# Reading a helical minibinder against a DUF2808 domain

The target is a DUF2808 domain-containing protein from Synechococcales; the sequence shown may be one domain of it.

Target sequence: MGRTLLLLTAVLWSGHSYAQTAFLDKREFSAKGGLVKVKLGVSHSRQGAVELTVRLKGAGKDDQTPGSILTESVSIVPRAFKIPPNKFRKVLISFEPKVTTRTPYFACVVYQPPVERMDRDGRAGGSMLLATESCSRFWVMP

Starting binder: MIDPDKASSPLEILRYFEQKNNGDPYEQYREARAYAERNPDNEKAKRMVAVLRDFVRDLDEDEQQ

Co-folded model of the target and the binder:
Amino acid sequence: MGRTLLLLTAVLWSGHSYAQTAFLDKREFSAKGGLVKVKLGVSHSRQGAVELTVRLKGAGKDDQTPGSILTESVSIVPRAFKIPPNKFRKVLISFEPKVTTRTPYFACVVYQPPVERMDRDGRAGGSMLLATESCSRFWVMP
Amino acid sequence: MIDPDKASSPLEILRYFEQKNNGDPYEQYREARAYAERNPDNEKAKRMVAVLRDFVRDLDEDEQQ
């Protein structure tokens, strides 16, 4: 009796590690006021200051997967920015969803590698590093 | 871009000032506030300024703590 402590500790240490993080402290929002305002926290653990971009996405085939980028009728402040590692930046996403059911959306942070080659660590075998994206899901209630 | 004088919602005004600025929320707030002061009858602009003011105040509180 009481053996669950060891299992919980192991699970916590096996969690995901992202080079950049999209953090939401609130996961449910109401569309009743028309305008939905989402505060996103952004940070990263890459080497040196990097440029990050924020996007809003709808859901893909299921509620767990980000889908298409929503570009029309979305305000993001700031939409792109450069920050040093382990610095926290707040971003305001505002939009007016027309939803009739509880609907998922994704707040995403994208790292776009510099156009100049990034091969100092030997992993850029070709001439380009890939952009990476980290998303956090939230819900909008009608 | 939508002219803020002809915007149909506060969101359109938010997008206008977002597009004019370099992603600096303090610059966006300052310009939006100046616009609303010049256009006191524009209620959508007043609502947009309130949104940005609340966000900027949230940023300031984090920096003080």

Structures and outcomes here are computed, not measured: each change in binding reflects how a structure prediction model scores that variant's interface.

## Helix 2 and the acidic end of helix 3

Briefly: G23->A, Q28->R and D58->N together, and binding?

Prediction: Impairs it. The mutant ranks worse than the starting design, which remains the best design so far. There, D58 on the binder's helix 3 forms salt bridges with the target's K39 and K90, Q28 on helix 2 rests against the target's V77, and G23, in the loop before it, just reaches P78. The model finds no reliable docking for the mutant. N58 has no charge to offer two lysines, which may contribute, but the substitutions are not separated.

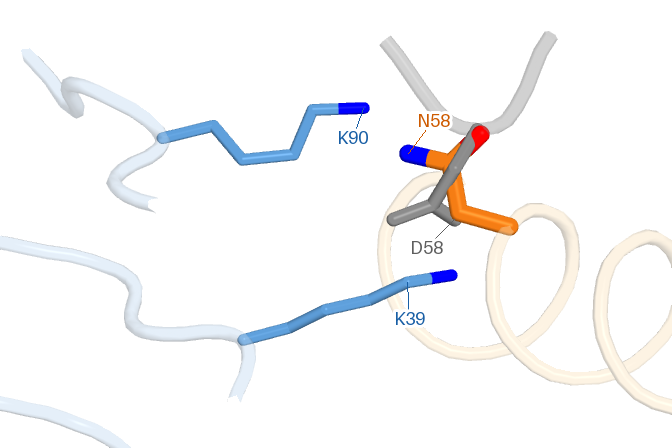
Close-up of D58->N with the target's K39 and K90; the old side chain is gray, the new one orange and the target's residues blue. Only one of the repeated predictions is pictured each time, with dashes for its possible hydrogen bonds; the discussion ignores those that don't recur across predictions.

Do L14->I, P25->R and D58->P, made together, give a weaker binder of the target?

Prediction: Yes, a weaker binder. The mutant ranks worse, and the best design so far is unchanged. Before the change, binder L14 on helix 1 grazes the target's L35, S75 and S94, P25 at helix 2 sits against V77, and D58 bridges K39 and K90. No trustworthy docked arrangement emerges afterwards. Proline at 58 also removes the acid facing the lysines, a possible reason among three.

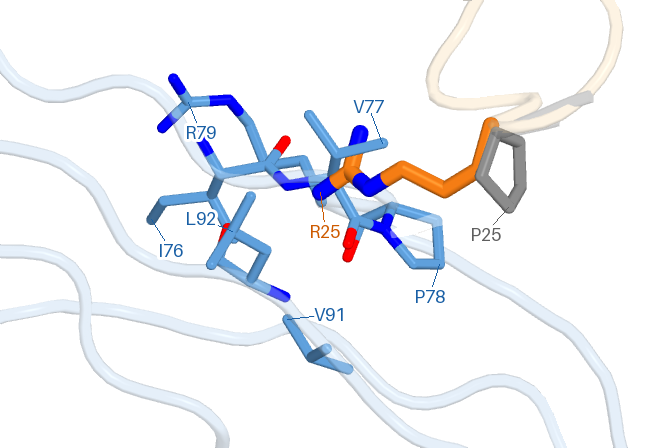
Close-up of P25->R, laid onto the earlier design's pose, with the target's V77, P78 and R79 among the residues drawn.

Assess whether Q28->V with D58->E damages binding to the target.

Prediction: It doesn't; binding improves, and by a large margin. Both substitutions are carried forward. V28 touches the target's V77 more lightly than Q28 did. E58 keeps the salt bridges to K39 and K90 and now also lies against K39, while the binder's P25 gains contact with P78. Glutamate keeps the negative charge on a longer side chain, which may suit the lysine pair, though the pair of edits shares the credit.

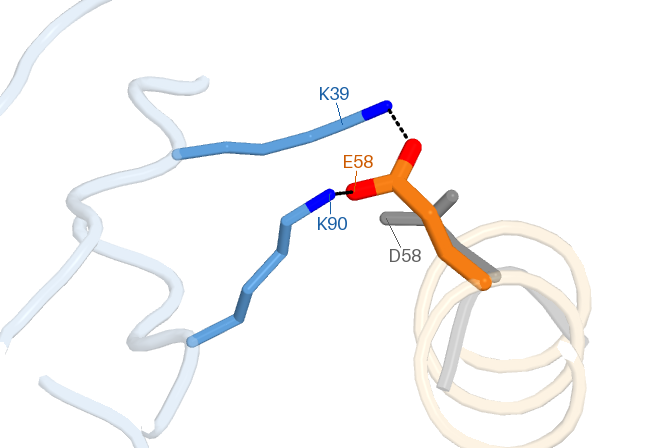
Close-up of D58->E with the target's K39 and K90.

## The start of helix 1

Briefly: K6->E, P10->V and L11->V, and binding?

Prediction: Improves it. The mutant ranks better, and all three substitutions are kept. Position 6, in the loop before helix 1, has no steady target contact either way. V10 lightly meets the target's L35 and E96, where P10 met nothing steadily. V11 gives up L35 but gains V74, and still covers S73, S94, F95 and E96. Binder E18 loses its packing against S75. A smaller apolar side chain at 11 may fit this surface well; no single edit is isolated.

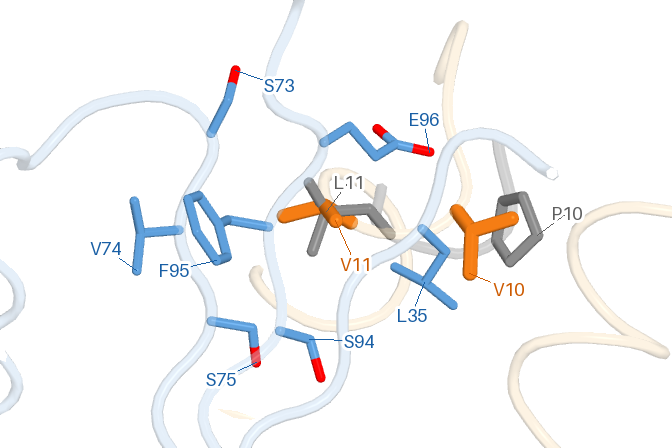
Close-up of L11->V and P10->V with the target's L35, S73, V74, S75, S94, F95 and E96.

## The middle of helices 1 and 3

Do E18->I, R47->H and F55->M together make this a weaker binder of the target?

Prediction: Yes, a much weaker binder. The best design so far stands. In it, E18 on helix 1 hydrogen-bonds to the target's S75 and to the backbone of I76, touches I76 and V77, and forms a salt bridge with R79. On helix 3, R47 hydrogen-bonds to the backbone of G33, and F55 covers K90, V91 and L92. The mutant has no dependable docking. I18 cannot pair with R79's charge, which may be part of the loss.

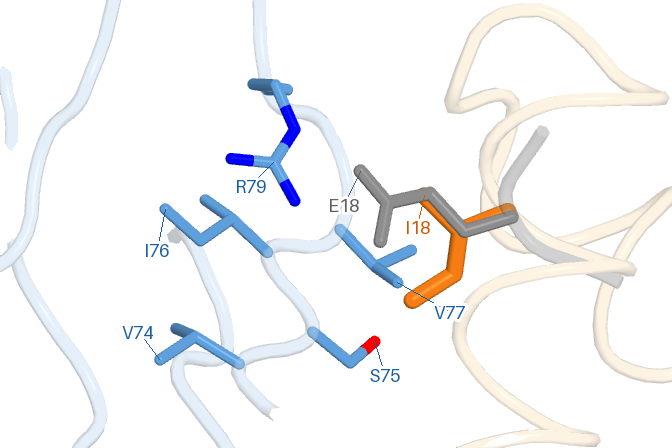
Close-up of E18->I, laid onto the earlier design's pose, with the target's V74, S75, I76, V77 and R79.

Assess whether R47->H with V51->Y damages binding to the target.

Prediction: It does; binding suffers badly, and neither substitution is kept. H47 loses the hydrogen bond to the target's G33 backbone. V51, on helix 3, touches only K37, whereas Y51 touches L35, K37 and L92 and hydrogen-bonds to S94. The richer contacts at 51 do not explain the drop. Perhaps the larger side chain is hard to accommodate.

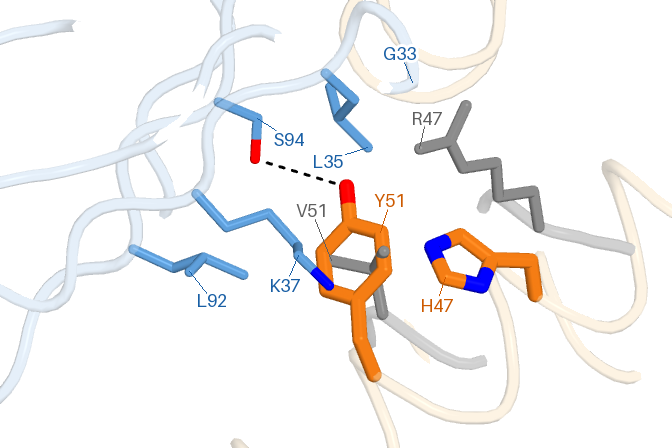
Close-up of V51->Y and R47->H with the target's G33, L35, K37, L92 and S94.

Briefly: R15->I, E18->V and F55->L, and binding?

Prediction: Impairs it, severely. The best design so far does not change. Its R15, on helix 1, touches the target's V74 and S75 but sits near the like-charged R79; E18 pairs with R79, and F55 covers K90, V91 and L92. With all three replaced, the model cannot place the binder with confidence. As one possible cause, V18 is uncharged and leaves R79 without its partner.

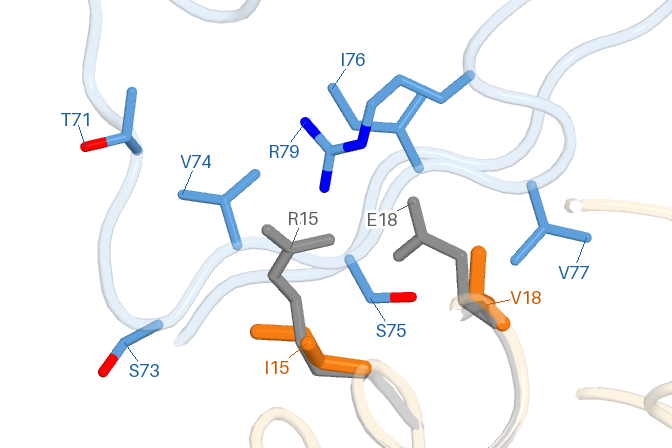
Close-up of E18->V and R15->I, laid onto the earlier design's pose, with the target's V74, S75, I76, V77 and R79 among the residues drawn.

Do E12->Q, Q19->E and E63->A make this a weaker binder of the target?

Prediction: Not weaker, just about equivalent. The substitutions are not carried forward. Positions 12 and 19 on helix 1 and 63 on helix 3 have no steady target contact before or after, which probably accounts for the small effect.

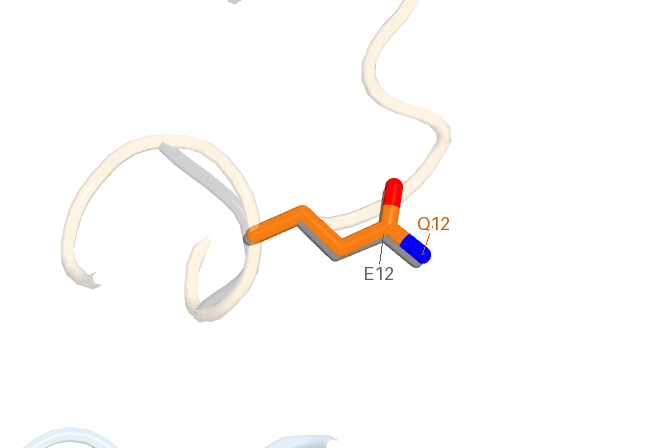
Close-up of E12->Q, with no target residue close enough to be drawn.

## Position 14 and its neighbors

Assess whether L14->R with P25->A damages binding to the target.

Prediction: It does; binding suffers greatly, and the best design so far is retained. L14 rests against the target's S75, and P25 against V77 and P78. The mutant docks differently: R14 hydrogen-bonds to T21 and S136, lies on F23 and comes near the like-charged R27, while A25 and the target's L24 bond backbone to backbone. A charged side chain in place of an apolar one may disfavor the original docking, though P25->A could also contribute.

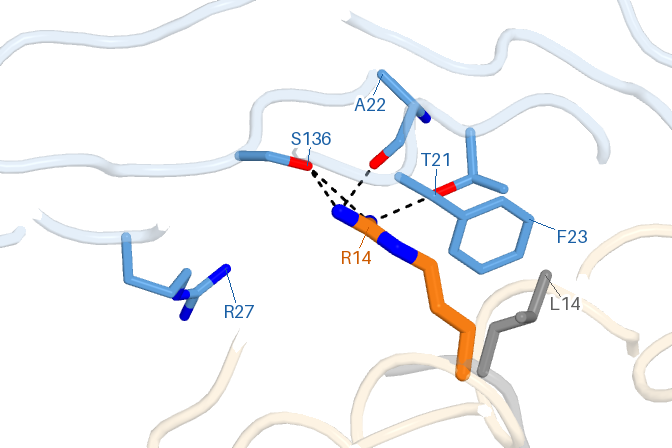
Close-up of L14->R, with the old binder laid onto the new pose and the target's T21, A22, F23, R27 and S136 drawn.

Briefly: V11->S and L14->Q, and binding?

Prediction: Impairs it. The mutant ranks worse, so V11 and L14 stay. S11 hydrogen-bonds to the backbone of the target's S73, touches F95 and uses its own backbone to bond E96, but loses contact with V74 and S94. Q14 bonds S75 and S94. Elsewhere, binder V10 gains L35 and a backbone bond to E96, E12 bonds S73, and S9 loses its bond to E96. The added polar bonds may not repay the apolar contact lost at 11.

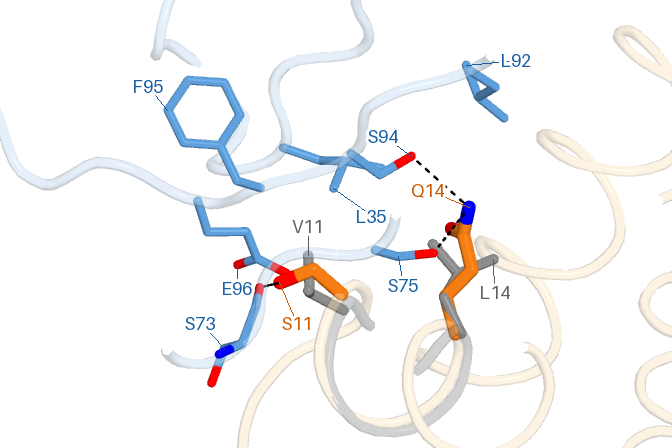
Close-up of V11->S and L14->Q with the target's L35, S73, S75, L92, S94, F95 and E96.

## Across the three helices

Do R15->F and F55->K together make this a weaker binder of the target?

Prediction: Yes, far weaker. Both original residues remain in the best design so far. R15 touches the target's V74 and S75 near R79, and F55 covers K90, V91 and L92; the mutant yields no docking worth trusting. K55 would bring positive charge to K90's neighborhood, a plausible cost, but the effect of F15 is not separated from it.

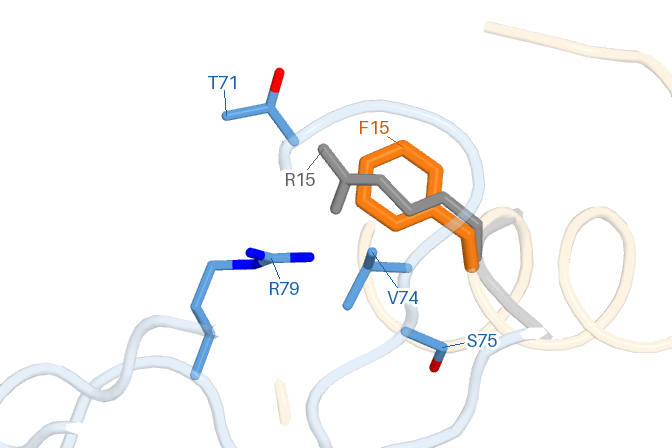
Close-up of R15->F, laid onto the earlier design's pose, with the target's T71, V74, S75 and R79.

Assess whether S9->R, V28->L and E58->D damage binding to the target.

Prediction: They do; binding suffers, and none is kept. R9, in the loop before helix 1, bonds the target's S73 and lies on E96, where S9 bonds E96. L28 covers V77 more fully than V28. D58 keeps its salt bridge with K39 but loses the one with K90. Around them, V10 and V11 gain backbone bonds to E96 and E18 gains S75, while E18 loses V77, L14 loses S75 and P25 loses P78. The shorter acid may hold the lysine pair less well.

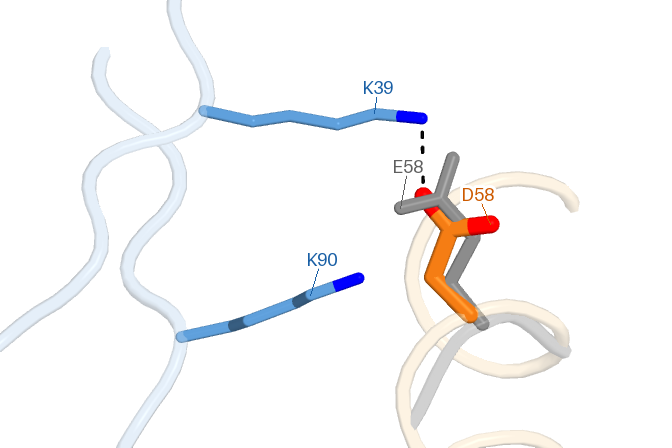
Close-up of E58->D with the target's K39 and K90.

Briefly: E31->S, M48->A and E61->A, and binding?

Prediction: Improves it. The mutant ranks better, and all three substitutions are carried forward. None of these positions, one on helix 2 and two on helix 3, steadily touches the target before or after. Binder L14 even loses S75, and R47 its bond to the G33 backbone. The contacts do not explain the gain.

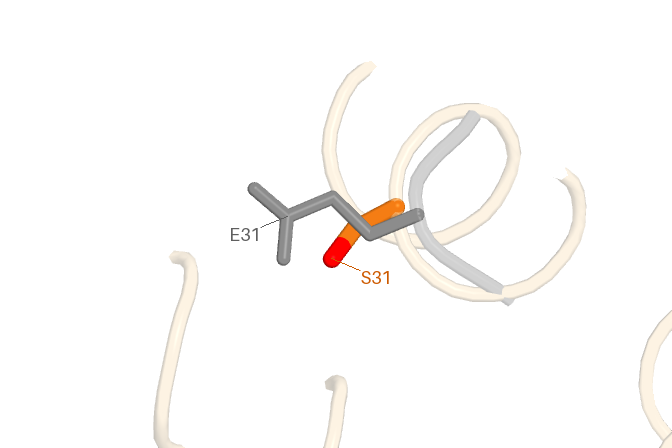
Close-up of E31->S, with no target residue close enough to be drawn.

## Helix 1 and the aromatic patch of helix 3

Do R15->N and E18->L together make this a weaker binder of the target?

Prediction: Yes, a much weaker binder. The best design so far holds. N15 hydrogen-bonds to the backbone of the target's V74 and touches S75, and is no longer a like charge beside R79. L18 retains only V77, losing E18's bonds to S75 and I76 and its salt bridge with R79. V10 gains L35, L14 gains S75 and E58 gains K39; V11 loses S94 and P25 loses P78. The missing charge at 18 is a likely contributor.

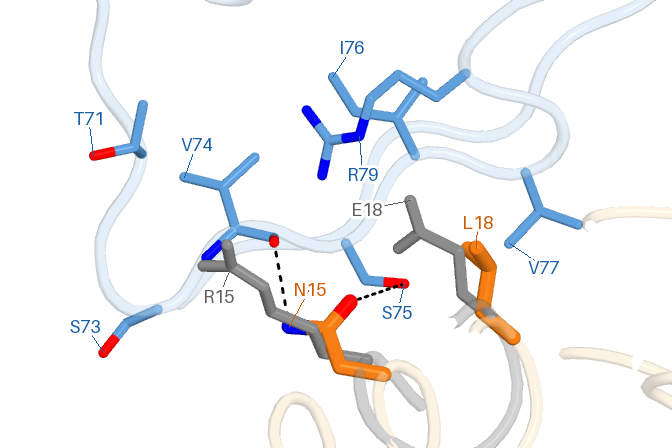
Close-up of E18->L and R15->N with the target's S73, V74, S75, I76, V77 and R79 among the residues drawn.

Assess whether G23->A with F55->T damages binding to the target.

Prediction: It does; binding suffers severely, and neither is kept. A23 rests on the target's P78, where G23 only brushes V77 and P78. T55 keeps L92 but loses K90 and V91. New contacts from E58 to K39 and from D62 to K90 do not compensate. The small, non-aromatic T55 probably covers too little surface.

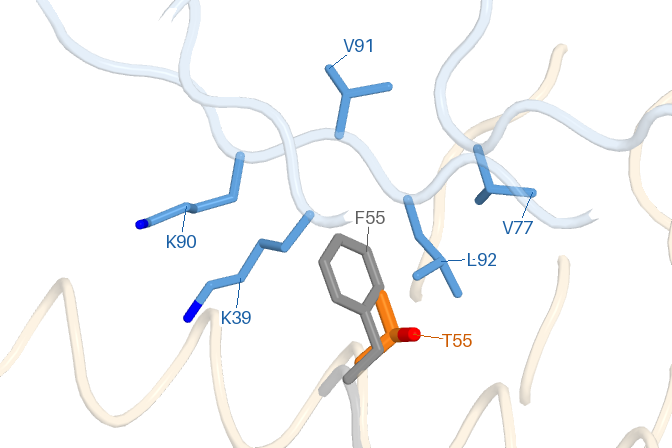
Close-up of F55->T with the target's K39, V77, K90, V91 and L92.

Briefly: V11->W, E18->L and E58->R, and binding?

Prediction: Impairs it, by a wide margin. The best design so far is untouched. It has V11 against the target's S73, V74, S94, F95 and E96, E18 paired with R79, and E58 paired with K39 and K90. The mutant has no convincing docked arrangement. R58 would set like charge against two lysines, a plausible part of the loss, but W11 and L18 change at the same time.

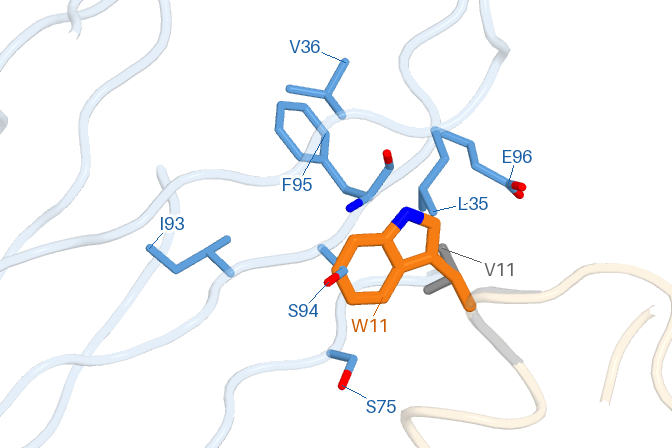
Close-up of V11->W, laid onto the earlier design's pose, with the target's S94, F95 and E96 among the residues drawn.

Do E18->D, P25->E and L59->I make this a weaker binder of the target?

Prediction: Yes, a weaker binder, and none is carried forward. D18 keeps the bonds to the target's S75 and I76 and the salt bridge with R79, but loses V77. E25 forms a salt bridge with R89 and gives up V77 and P78. I59, on helix 3, meets K90 more lightly than L59. R15 gains V74 and E58 gains K39. The new salt bridge at 25 may not repay the apolar contact lost.

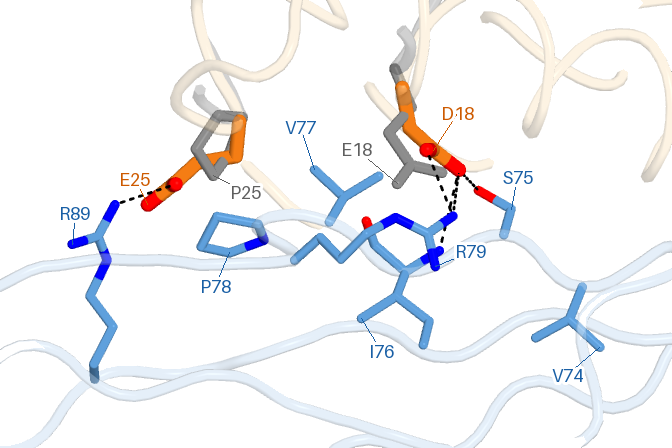
Close-up of E18->D and P25->E with the target's V74, S75, I76, V77, P78, R79 and R89.

Assess whether V10->H, E18->Y and F55->Y damage binding to the target.

Prediction: They do; binding suffers greatly, and the best design so far remains. The binder docks differently. H10 bonds the target's S43 and the P85 backbone and touches S45; Y18 lies on F23 and bonds the L24 backbone. Y55 bonds the backbones of F23, L24, D25 and K39 and touches F23, L24, L40, G41 and F88. Y55 is still aromatic, but its added hydroxyl may favor these other partners.

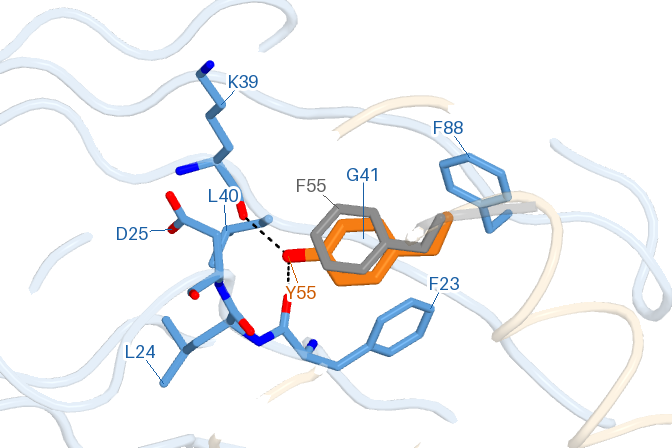
Close-up of F55->Y, with the old binder laid onto the new pose and the target's F23, L24, D25, K39, L40, G41 and F88 drawn.

Briefly: I2->F, V11->A and V51->F, and binding?

Prediction: Impairs it, strongly, so all three original residues stay. Position 2 has no steady contact either way. A11 keeps the target's S73, F95 and E96, with a backbone bond to E96, but loses V74 and S94. F51 touches L35 as well as K37. V10 gains a backbone bond to E96 and R15 gains V74 and S75, while S9 loses E96 and E18 loses its bond to S75. A11 may simply be too small to fill its place.

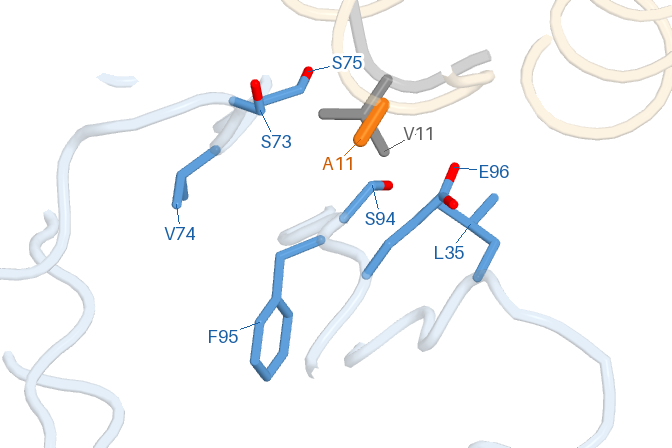
Close-up of V11->A with the target's L35, S73, V74, S75, S94, F95 and E96.

## The best design overall

The best design carries K6->E, P10->V, L11->V, Q28->V, E31->S, M48->A, D58->E and E61->A, and is predicted to bind far better than the starting design.

Final binder: MIDPDEASSVVEILRYFEQKNNGDPYEVYRSARAYAERNPDNEKAKRAVAVLRDFVRELDADEQQ

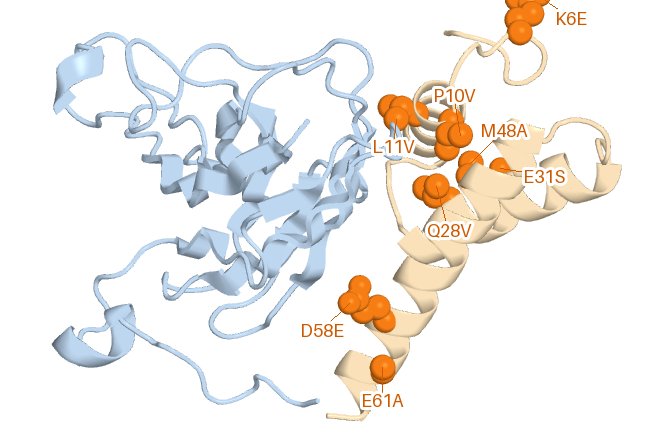
The whole final complex, target pale blue and binder pale orange, with the side chains that differ from the start as orange spheres.

## What this target wants from a binder

The predictions favor an acid at binder position 58, facing the target's K39 and K90. Glutamate appears in the best design; N, P, R and a return to D all rank worse, each alongside other edits.

They also favor glutamate at 18, which meets S75, I76, V77 and R79. I, V, L and Y accompany large losses. D keeps the polar bonds but still ranks worse in company.

At 11, a mid-sized apolar side chain looks best: V is kept, while S, A and W appear in weaker mutants. At 55, phenylalanine over K90, V91 and L92 is favored over M, L, K, T and Y.

Keep P25 against V77 and P78, and V51 near K37; larger aromatics at 51 add contacts yet rank far worse. Keep R15 too, although its closeness to R79 leaves the reason unclear.

Avoid positive charge near the lysines, and do not count contacts alone: several mutants gain some and still fall. Nor is a position without contacts always neutral, as the joint gain from E31->S, M48->A and E61->A shows. Most edits were tested together, so these preferences remain tentative.